# Side-chain swaps in a nanobody against a Bacillus DUF2508 protein

## The starting design and its site

The starting design was a nanobody (VHH) modelled against a largely helical surface of a DUF2508 domain-containing protein from Bacillus.

Starting nanobody: EVQLVESGGGLVQPGGSLRLSCAASGFTDSITLPGWFRQAPGQEREFVALIYSRDGELDYEDSAKGRFTISRDNAKNTVYLQMNSLKPEDTGVYFCAALVTRVRPSDDQKYWGQGTQVTVSS

Target: MDIVDKLSFIETQLDDAAKKHKEAEERALGVANYSDYMYHKGHKEAFKGSLMLIRDLQLQVLLNDKN

This is the structural model for those sequences.
Amino acid sequence: MDIVDKLSFIETQLDDAAKKHKEAEERALGVANYSDYMYHKGHKEAFKGSLMLIRDLQLQVLLNDKN
Amino acid sequence: EVQLVESGGGLVQPGGSLRLSCAASGFTDSITLPGWFRQAPGQEREFVALIYSRDGELDYEDSAKGRFTISRDNAKNTVYLQMNSLKPEDTGVYFCAALVTRVRPSDDQKYWGQGTQVTVSS
């Protein structure tokens, strides 16, 4: 499996996870369930952080012609 | 048959503007990460601006923020870099590049253009 395809798959999984938590965060806030709000906000932010790391790897793959 | 073709480079005075274009042809699948990179004499190639096609998020290197704008015209299959408030330190060869999710396992996934010279000098 090519590294570009693996990174793209992981990017998709992380983006999807962040979006699911963002939607749950918004629902929890809408009904004043602040415990669930903080739980989903924290997970959303963690997945966004991991997404940034994967995107940095995609950039490094593009810059590195030796791959 | 897949290729990236840059245009728009040139000589400009400090404070001036240039618009670079990158025409993509032969792509049958999605360009995942189109972007602009530059290389000054004696330096390593560095990223300038990127578009993450998955969600359209833009990323810029620090010195380009507020001066450069990357954009994409999907109908023309073209990526642009609008460069304003140019400085002598922006001088270098500018490359268009992309990662591609491939349709066939044998296809390349990293593509680079030939580069276009940008010179900012009084």

All structures and changes in binding were computed predictions, not laboratory measurements. Residues are numbered sequentially along each chain, without an antibody numbering scheme.

The nanobody's Phe37, Phe47, Leu50, Ala97, Leu99 and Trp112 covered a hydrophobic patch centred on target Leu59, Leu62 and Leu63. Among its binding loops, CDR1 touched target Gln58, CDR2 faced the charged Glu11, Asp15, Asp16 and Arg55, and CDR3 reached both ends of the target chain. Each round made one swap in the running best, initially the starting design.

## The binding loops across the helices

In round 1, Tyr52→Ile was predicted to be deleterious. This CDR2 tyrosine had rested against target Arg55, and the variant could not be placed reliably. A branched aliphatic group may be a poor substitute for a flat ring beside arginine.

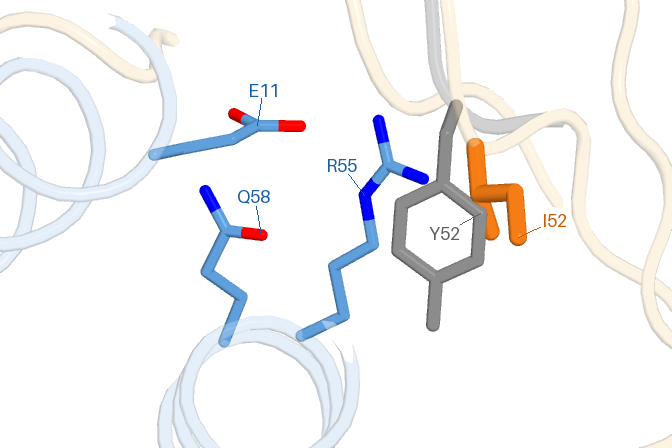
Tyr52→Ile laid onto the earlier pose, with the old side chain gray, the new one orange and target Glu11, Arg55 and Gln58 blue. Each close-up shows one of several predicted models, with close polar atoms joined by dashes; the discussion ignores those that don't recur across predictions.

Round 2 tested Leu99→Ile in CDR3, also predicted to be deleterious. Leucine had nestled among target Val4, Gln58 and Leu62, whereas the variant had no dependable binding geometry. The two side chains are isomers, which suggested that shape mattered here.

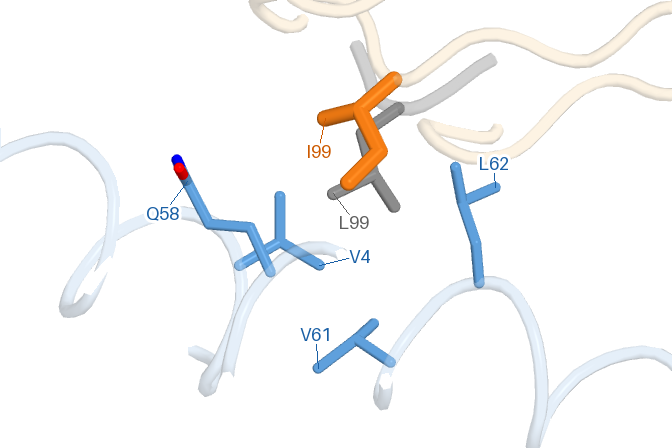
Leu99→Ile with target Val4, Gln58, Val61 and Leu62.

The prediction for Leu33→Ser in round 3 was deleterious. The CDR1 leucine had lain against target Gln58, and with serine the nanobody's placement became uncertain. The small polar group probably could not cover the same surface.

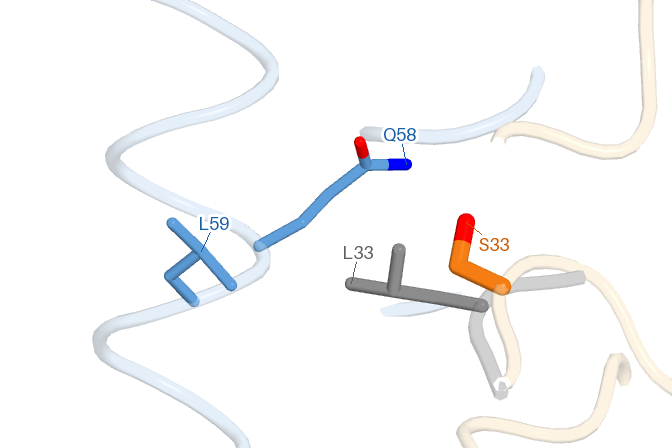
Leu33→Ser beside target Gln58 and Leu59.

Arg54→Ser, in round 4, was predicted to be neutral and was not kept. The CDR2 arginine had contacted target Glu11 and Thr12 and formed salt bridges with Asp15 and Asp16, but lay near the like-charged Lys19. Serine hydrogen-bonded to target Glu11 and Arg55 instead. These bonds and reduced repulsion may have offset the lost bridges.

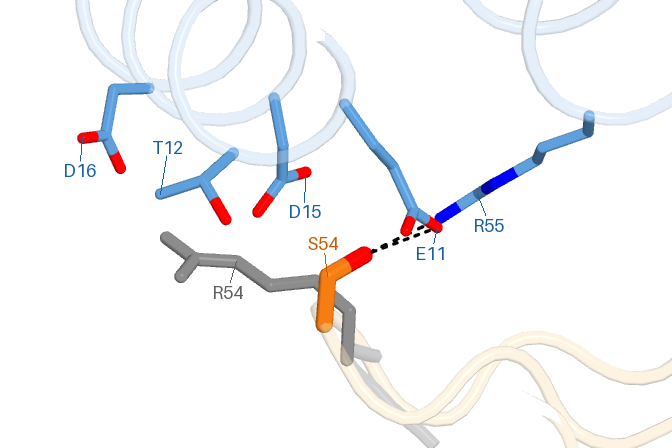
Arg54→Ser with target Glu11, Thr12, Asp15, Asp16 and Arg55.

Round 5 introduced Tyr52→Asp, with a deleterious predicted effect. Aspartate could in principle pair with target Arg55, yet no credible complex emerged. A negative charge apparently did not replace the ring's broad contact.

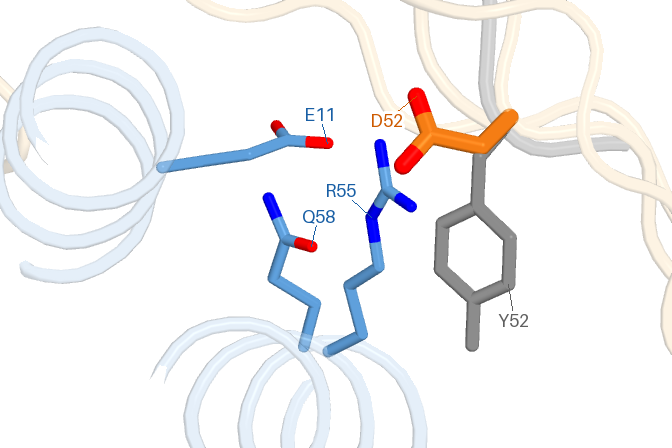
Tyr52→Asp superimposed on the earlier pose, near target Glu11, Arg55 and Gln58.

In round 6, Leu99→Val was predicted to be deleterious. The variant's position was unresolved. Valine is shorter than leucine and, like isoleucine, branches next to the backbone, so it may have fitted poorly among target Val4, Gln58 and Leu62.

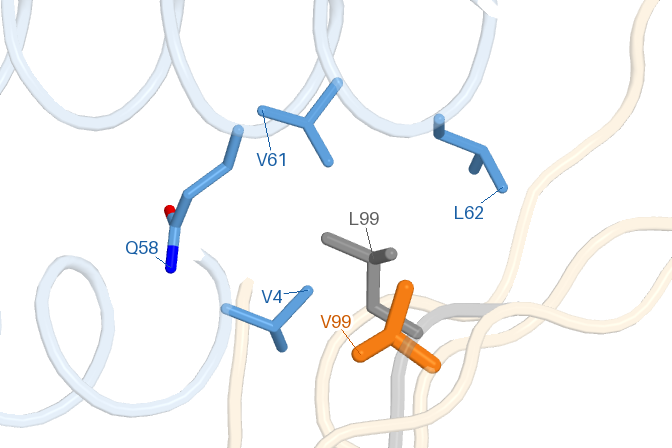
Leu99→Val laid onto the earlier pose, with target Val4, Gln58, Val61 and Leu62.

Reversing a CDR3 charge with Lys110→Asp in round 7 was predicted to be deleterious. Lysine had leaned on target Val61 and Leu62 and hydrogen-bonded to the backbone of Val61 and Asn64. Aspartate, which yielded no reliable arrangement, has neither that reach nor a side-chain donor for backbone carbonyls.

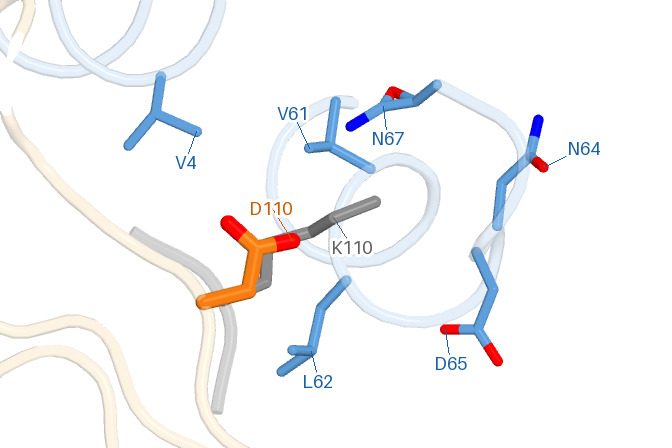
Lys110→Asp overlaid on the earlier pose, near target Val61, Leu62, Asn64 and Asp65.

Tyr52→Glu was predicted to be deleterious in round 8. Although glutamate reaches farther than aspartate, the complex was again poorly defined. This strengthened the inference that position 52 needed to offer target Arg55 a surface more than an opposite charge.

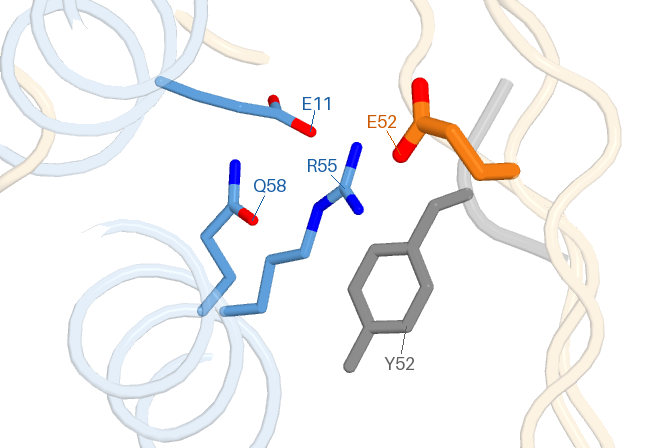
Tyr52→Glu laid onto the earlier pose, beside target Glu11, Arg55 and Gln58.

Round 9, Lys110→Leu, gave a deleterious prediction. Leucine retained hydrocarbon character but could not reproduce lysine's hydrogen bonds to the target backbone. That loss was a plausible cause, although the model was too uncertain to show new contacts.

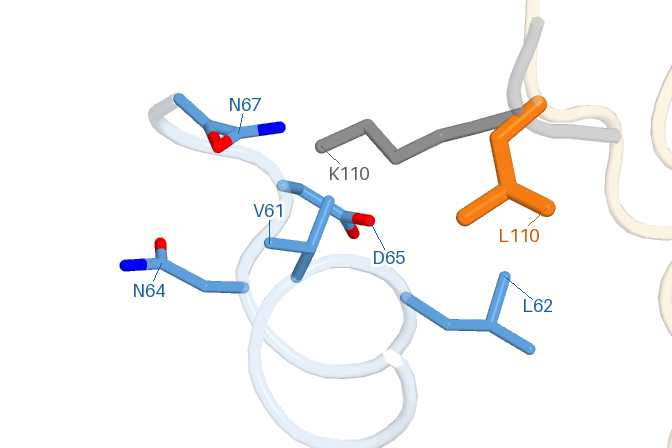
Lys110→Leu superimposed on the earlier pose, with target Val61, Leu62, Asn64 and Asp65.

## The hydrophobic patch and its rim

In round 10, Leu50→Met in CDR2 was predicted to be neutral, and leucine stayed. Leucine had sat against target Leu59, while the more flexible methionine only grazed Leu59 and Leu62. Nanobody Lys110 lost its bond to target Val61 and its contact with Leu62, and nanobody Trp112 parted from target Leu63. The contacts did not explain why these losses were tolerated.

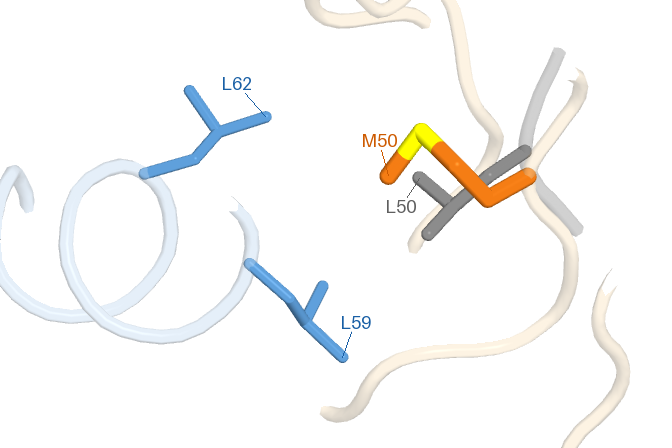
Leu50→Met beside target Leu59 and Leu62.

Lys110→Tyr, in round 11, was predicted to be deleterious. No trustworthy placement replaced lysine's contacts with target Val61, Leu62 and Asn64. Tyrosine can donate a hydrogen bond, so the results at this position together pointed to a preference for flexible length, positive charge or both.

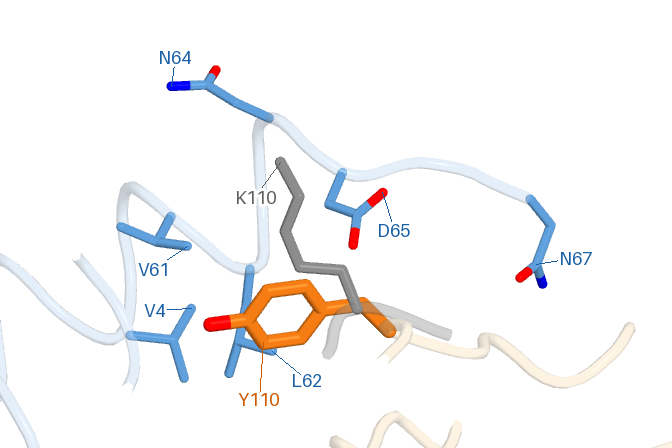
Lys110→Tyr with target Val61, Leu62, Asn64 and Asp65.

## The acidic N-terminal stretch

Round 12 tested Arg102→Lys in CDR3, which was predicted to be beneficial and entered the running best. Arginine had formed a salt bridge with target Asp2. Lysine preserved the bridge, fitted closely against Asp2 and added a backbone hydrogen bond to target Asp5. Its slimmer tip may have let the loop settle better.

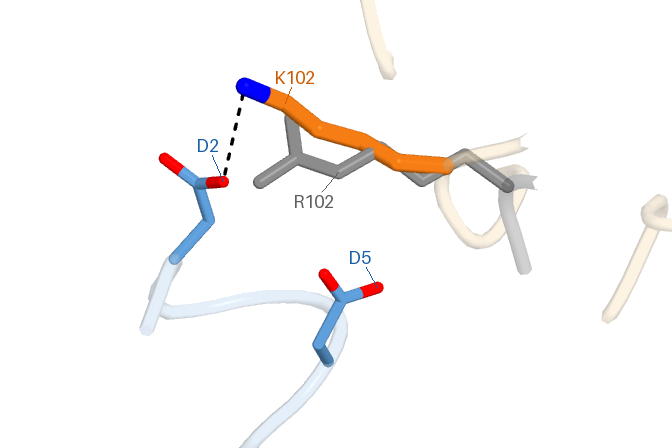
Arg102→Lys near target Asp2 and Asp5.

Round 13 repeated Arg54→Ser, now alongside Lys102, and the swap was predicted to be deleterious. Serine again exchanged salt bridges to target Asp15 and Asp16 for hydrogen bonds to Glu11 and Arg55. This time nanobody Asp55 also pressed against target Asp15, a like-charge contact that might explain the difference from round 4.

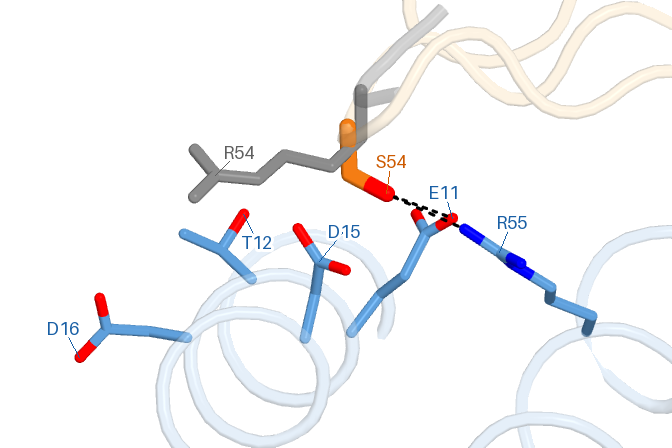
Arg54→Ser among target Glu11, Thr12, Asp15, Asp16 and Arg55.

## CDR1 at the edge of the interface

Thr32→Val was predicted to be beneficial in round 14 and was carried forward. Both side chains only brushed target Ser8, so the contacts offered no explanation. Replacing a hydroxyl with a methyl group may have affected the loop's own packing.

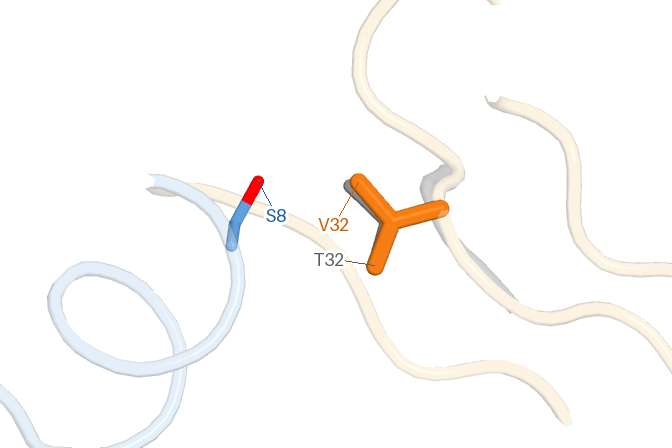
Thr32→Val beside target Ser8.

In round 15, Pro34→Ile was predicted to be beneficial and joined Val32 and Lys102 in the running best. Neither residue touched the target consistently. Elsewhere, framework Arg45 gained contact with target Lys66 and a backbone hydrogen bond to Asn67, and framework Trp112 gained a hydrogen bond to target Asp65. Nanobody Lys110 lost its interactions with target Val61. Removing proline's backbone constraint may have adjusted how the framework met the target's C-terminus.

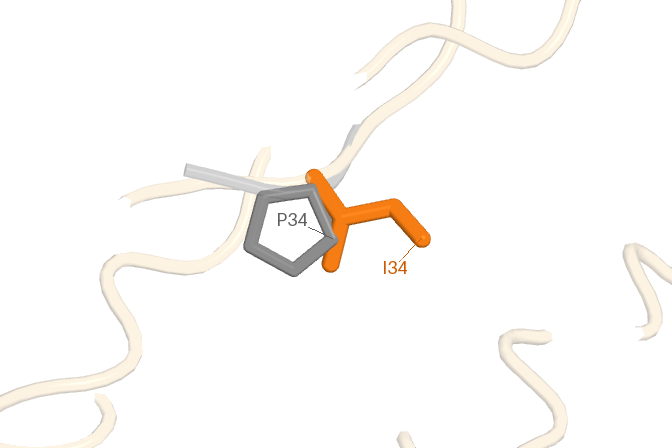
Pro34→Ile, with no target residue near enough to be drawn.

## CDR2 and CDR3 against the helical face

Round 16, Tyr52→Gly, was predicted to be strongly deleterious. In the running best, tyrosine both lay against target Arg55 and hydrogen-bonded to its backbone, whereas glycine scarcely reached it. Nanobody Leu50 gained contact with that arginine, but nanobody Asp55 approached the like-charged target Glu11, and framework Arg45 lost its C-terminal contacts. Removing the ring appeared to disturb the wider interface.

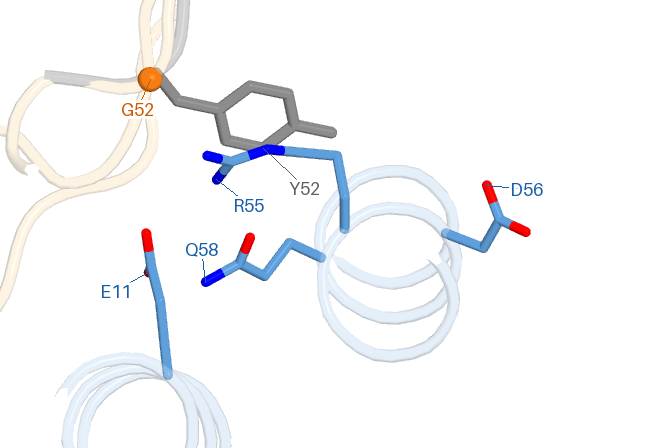
Tyr52→Gly with target Glu11, Arg55, Asp56 and Gln58.

The predicted effect of Thr101→Asn in round 17 was neutral, and the swap was not retained. The CDR3 threonine had made only glancing contact with target Asp5 and Ser8, while asparagine hydrogen-bonded to Ser8. Such a bond may gain little if it merely replaces bonds to water.

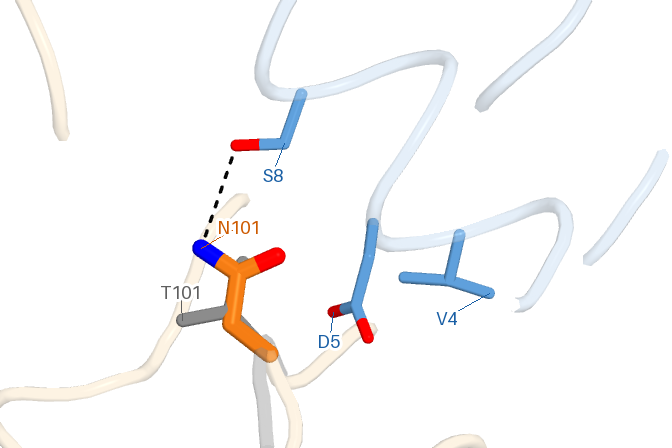
Thr101→Asn near target Val4, Asp5 and Ser8.

In round 18, Asp55→Gln in CDR2 was predicted to be highly deleterious. Aspartate had formed a salt bridge with target Arg55 despite lying near target Asp15. Glutamine rested against Asp15, and nanobody Glu57 inherited both the bridge and the repulsion. Nanobody Tyr52 lost its bond to the target backbone, and Arg45 its C-terminal contacts. The original bridge may therefore have helped position the nanobody.

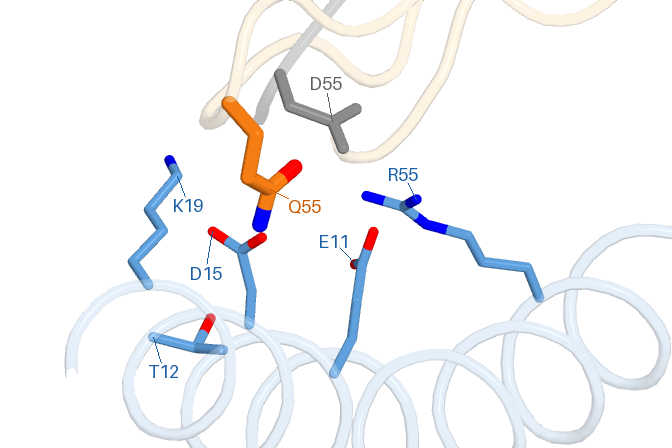
Asp55→Gln with target Glu11, Thr12, Asp15, Lys19 and Arg55.

Ala97→Met, in round 19, was predicted to be strongly deleterious. This CDR3 alanine had fitted against target Leu62, which the larger methionine hardly contacted. Although nanobody Leu33 now reached Leu62, framework Phe37 lost target Leu59, and Arg45 lost target Lys66 and Asn67. The extra bulk probably displaced a closely fitted surface.

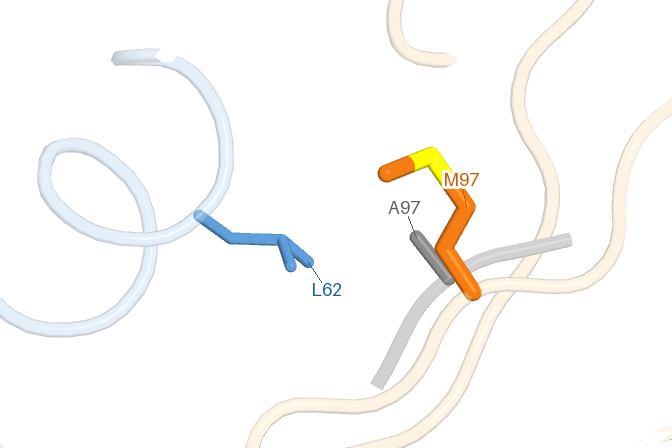
Ala97→Met beside target Leu62.

## The whole interface

The best design overall carried Thr32→Val/Pro34→Ile/Arg102→Lys, a combination predicted to be strongly beneficial relative to the start.

Final nanobody: EVQLVESGGGLVQPGGSLRLSCAASGFTDSIVLIGWFRQAPGQEREFVALIYSRDGELDYEDSAKGRFTISRDNAKNTVYLQMNSLKPEDTGVYFCAALVTKVRPSDDQKYWGQGTQVTVSS

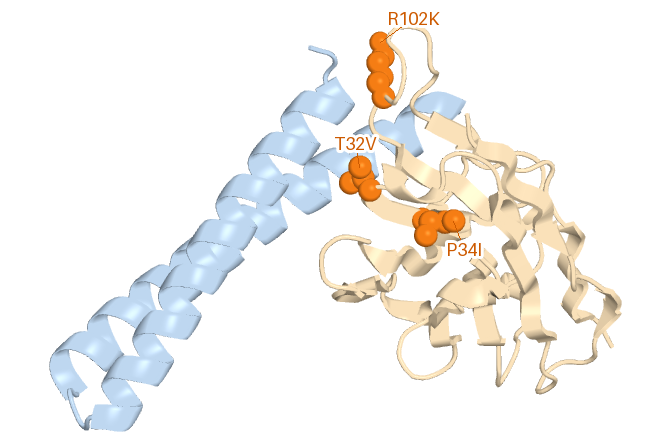
The final complex, with the target pale blue, the nanobody pale orange and the side chains that differ from the start as orange spheres.

The predictions favored a binder that covered target Leu59, Leu62 and Leu63 with aromatic framework residues (Phe37, Phe47 and Trp112), leucine or methionine at position 50 and a small alanine at 97. Leucines at 33 and 99 suited the rim around target Gln58. On the charged face, the preferred binder residues were Tyr52 and Asp55 against target Arg55, and Arg54 toward target Asp15 and Asp16. Lysines at 102 and 110 paired with target Asp2 and Asp65, while the aliphatic Val32 and Ile34 seemed to help the binder indirectly.

The predictions disfavored replacing the binder's Tyr52 with acidic, aliphatic or minimal residues, branching next to the backbone at 99, a small polar residue at 33 and added bulk at 97. They also argued against giving up the charge of Asp55 or Lys110 or, once Lys102 was present, that of Arg54.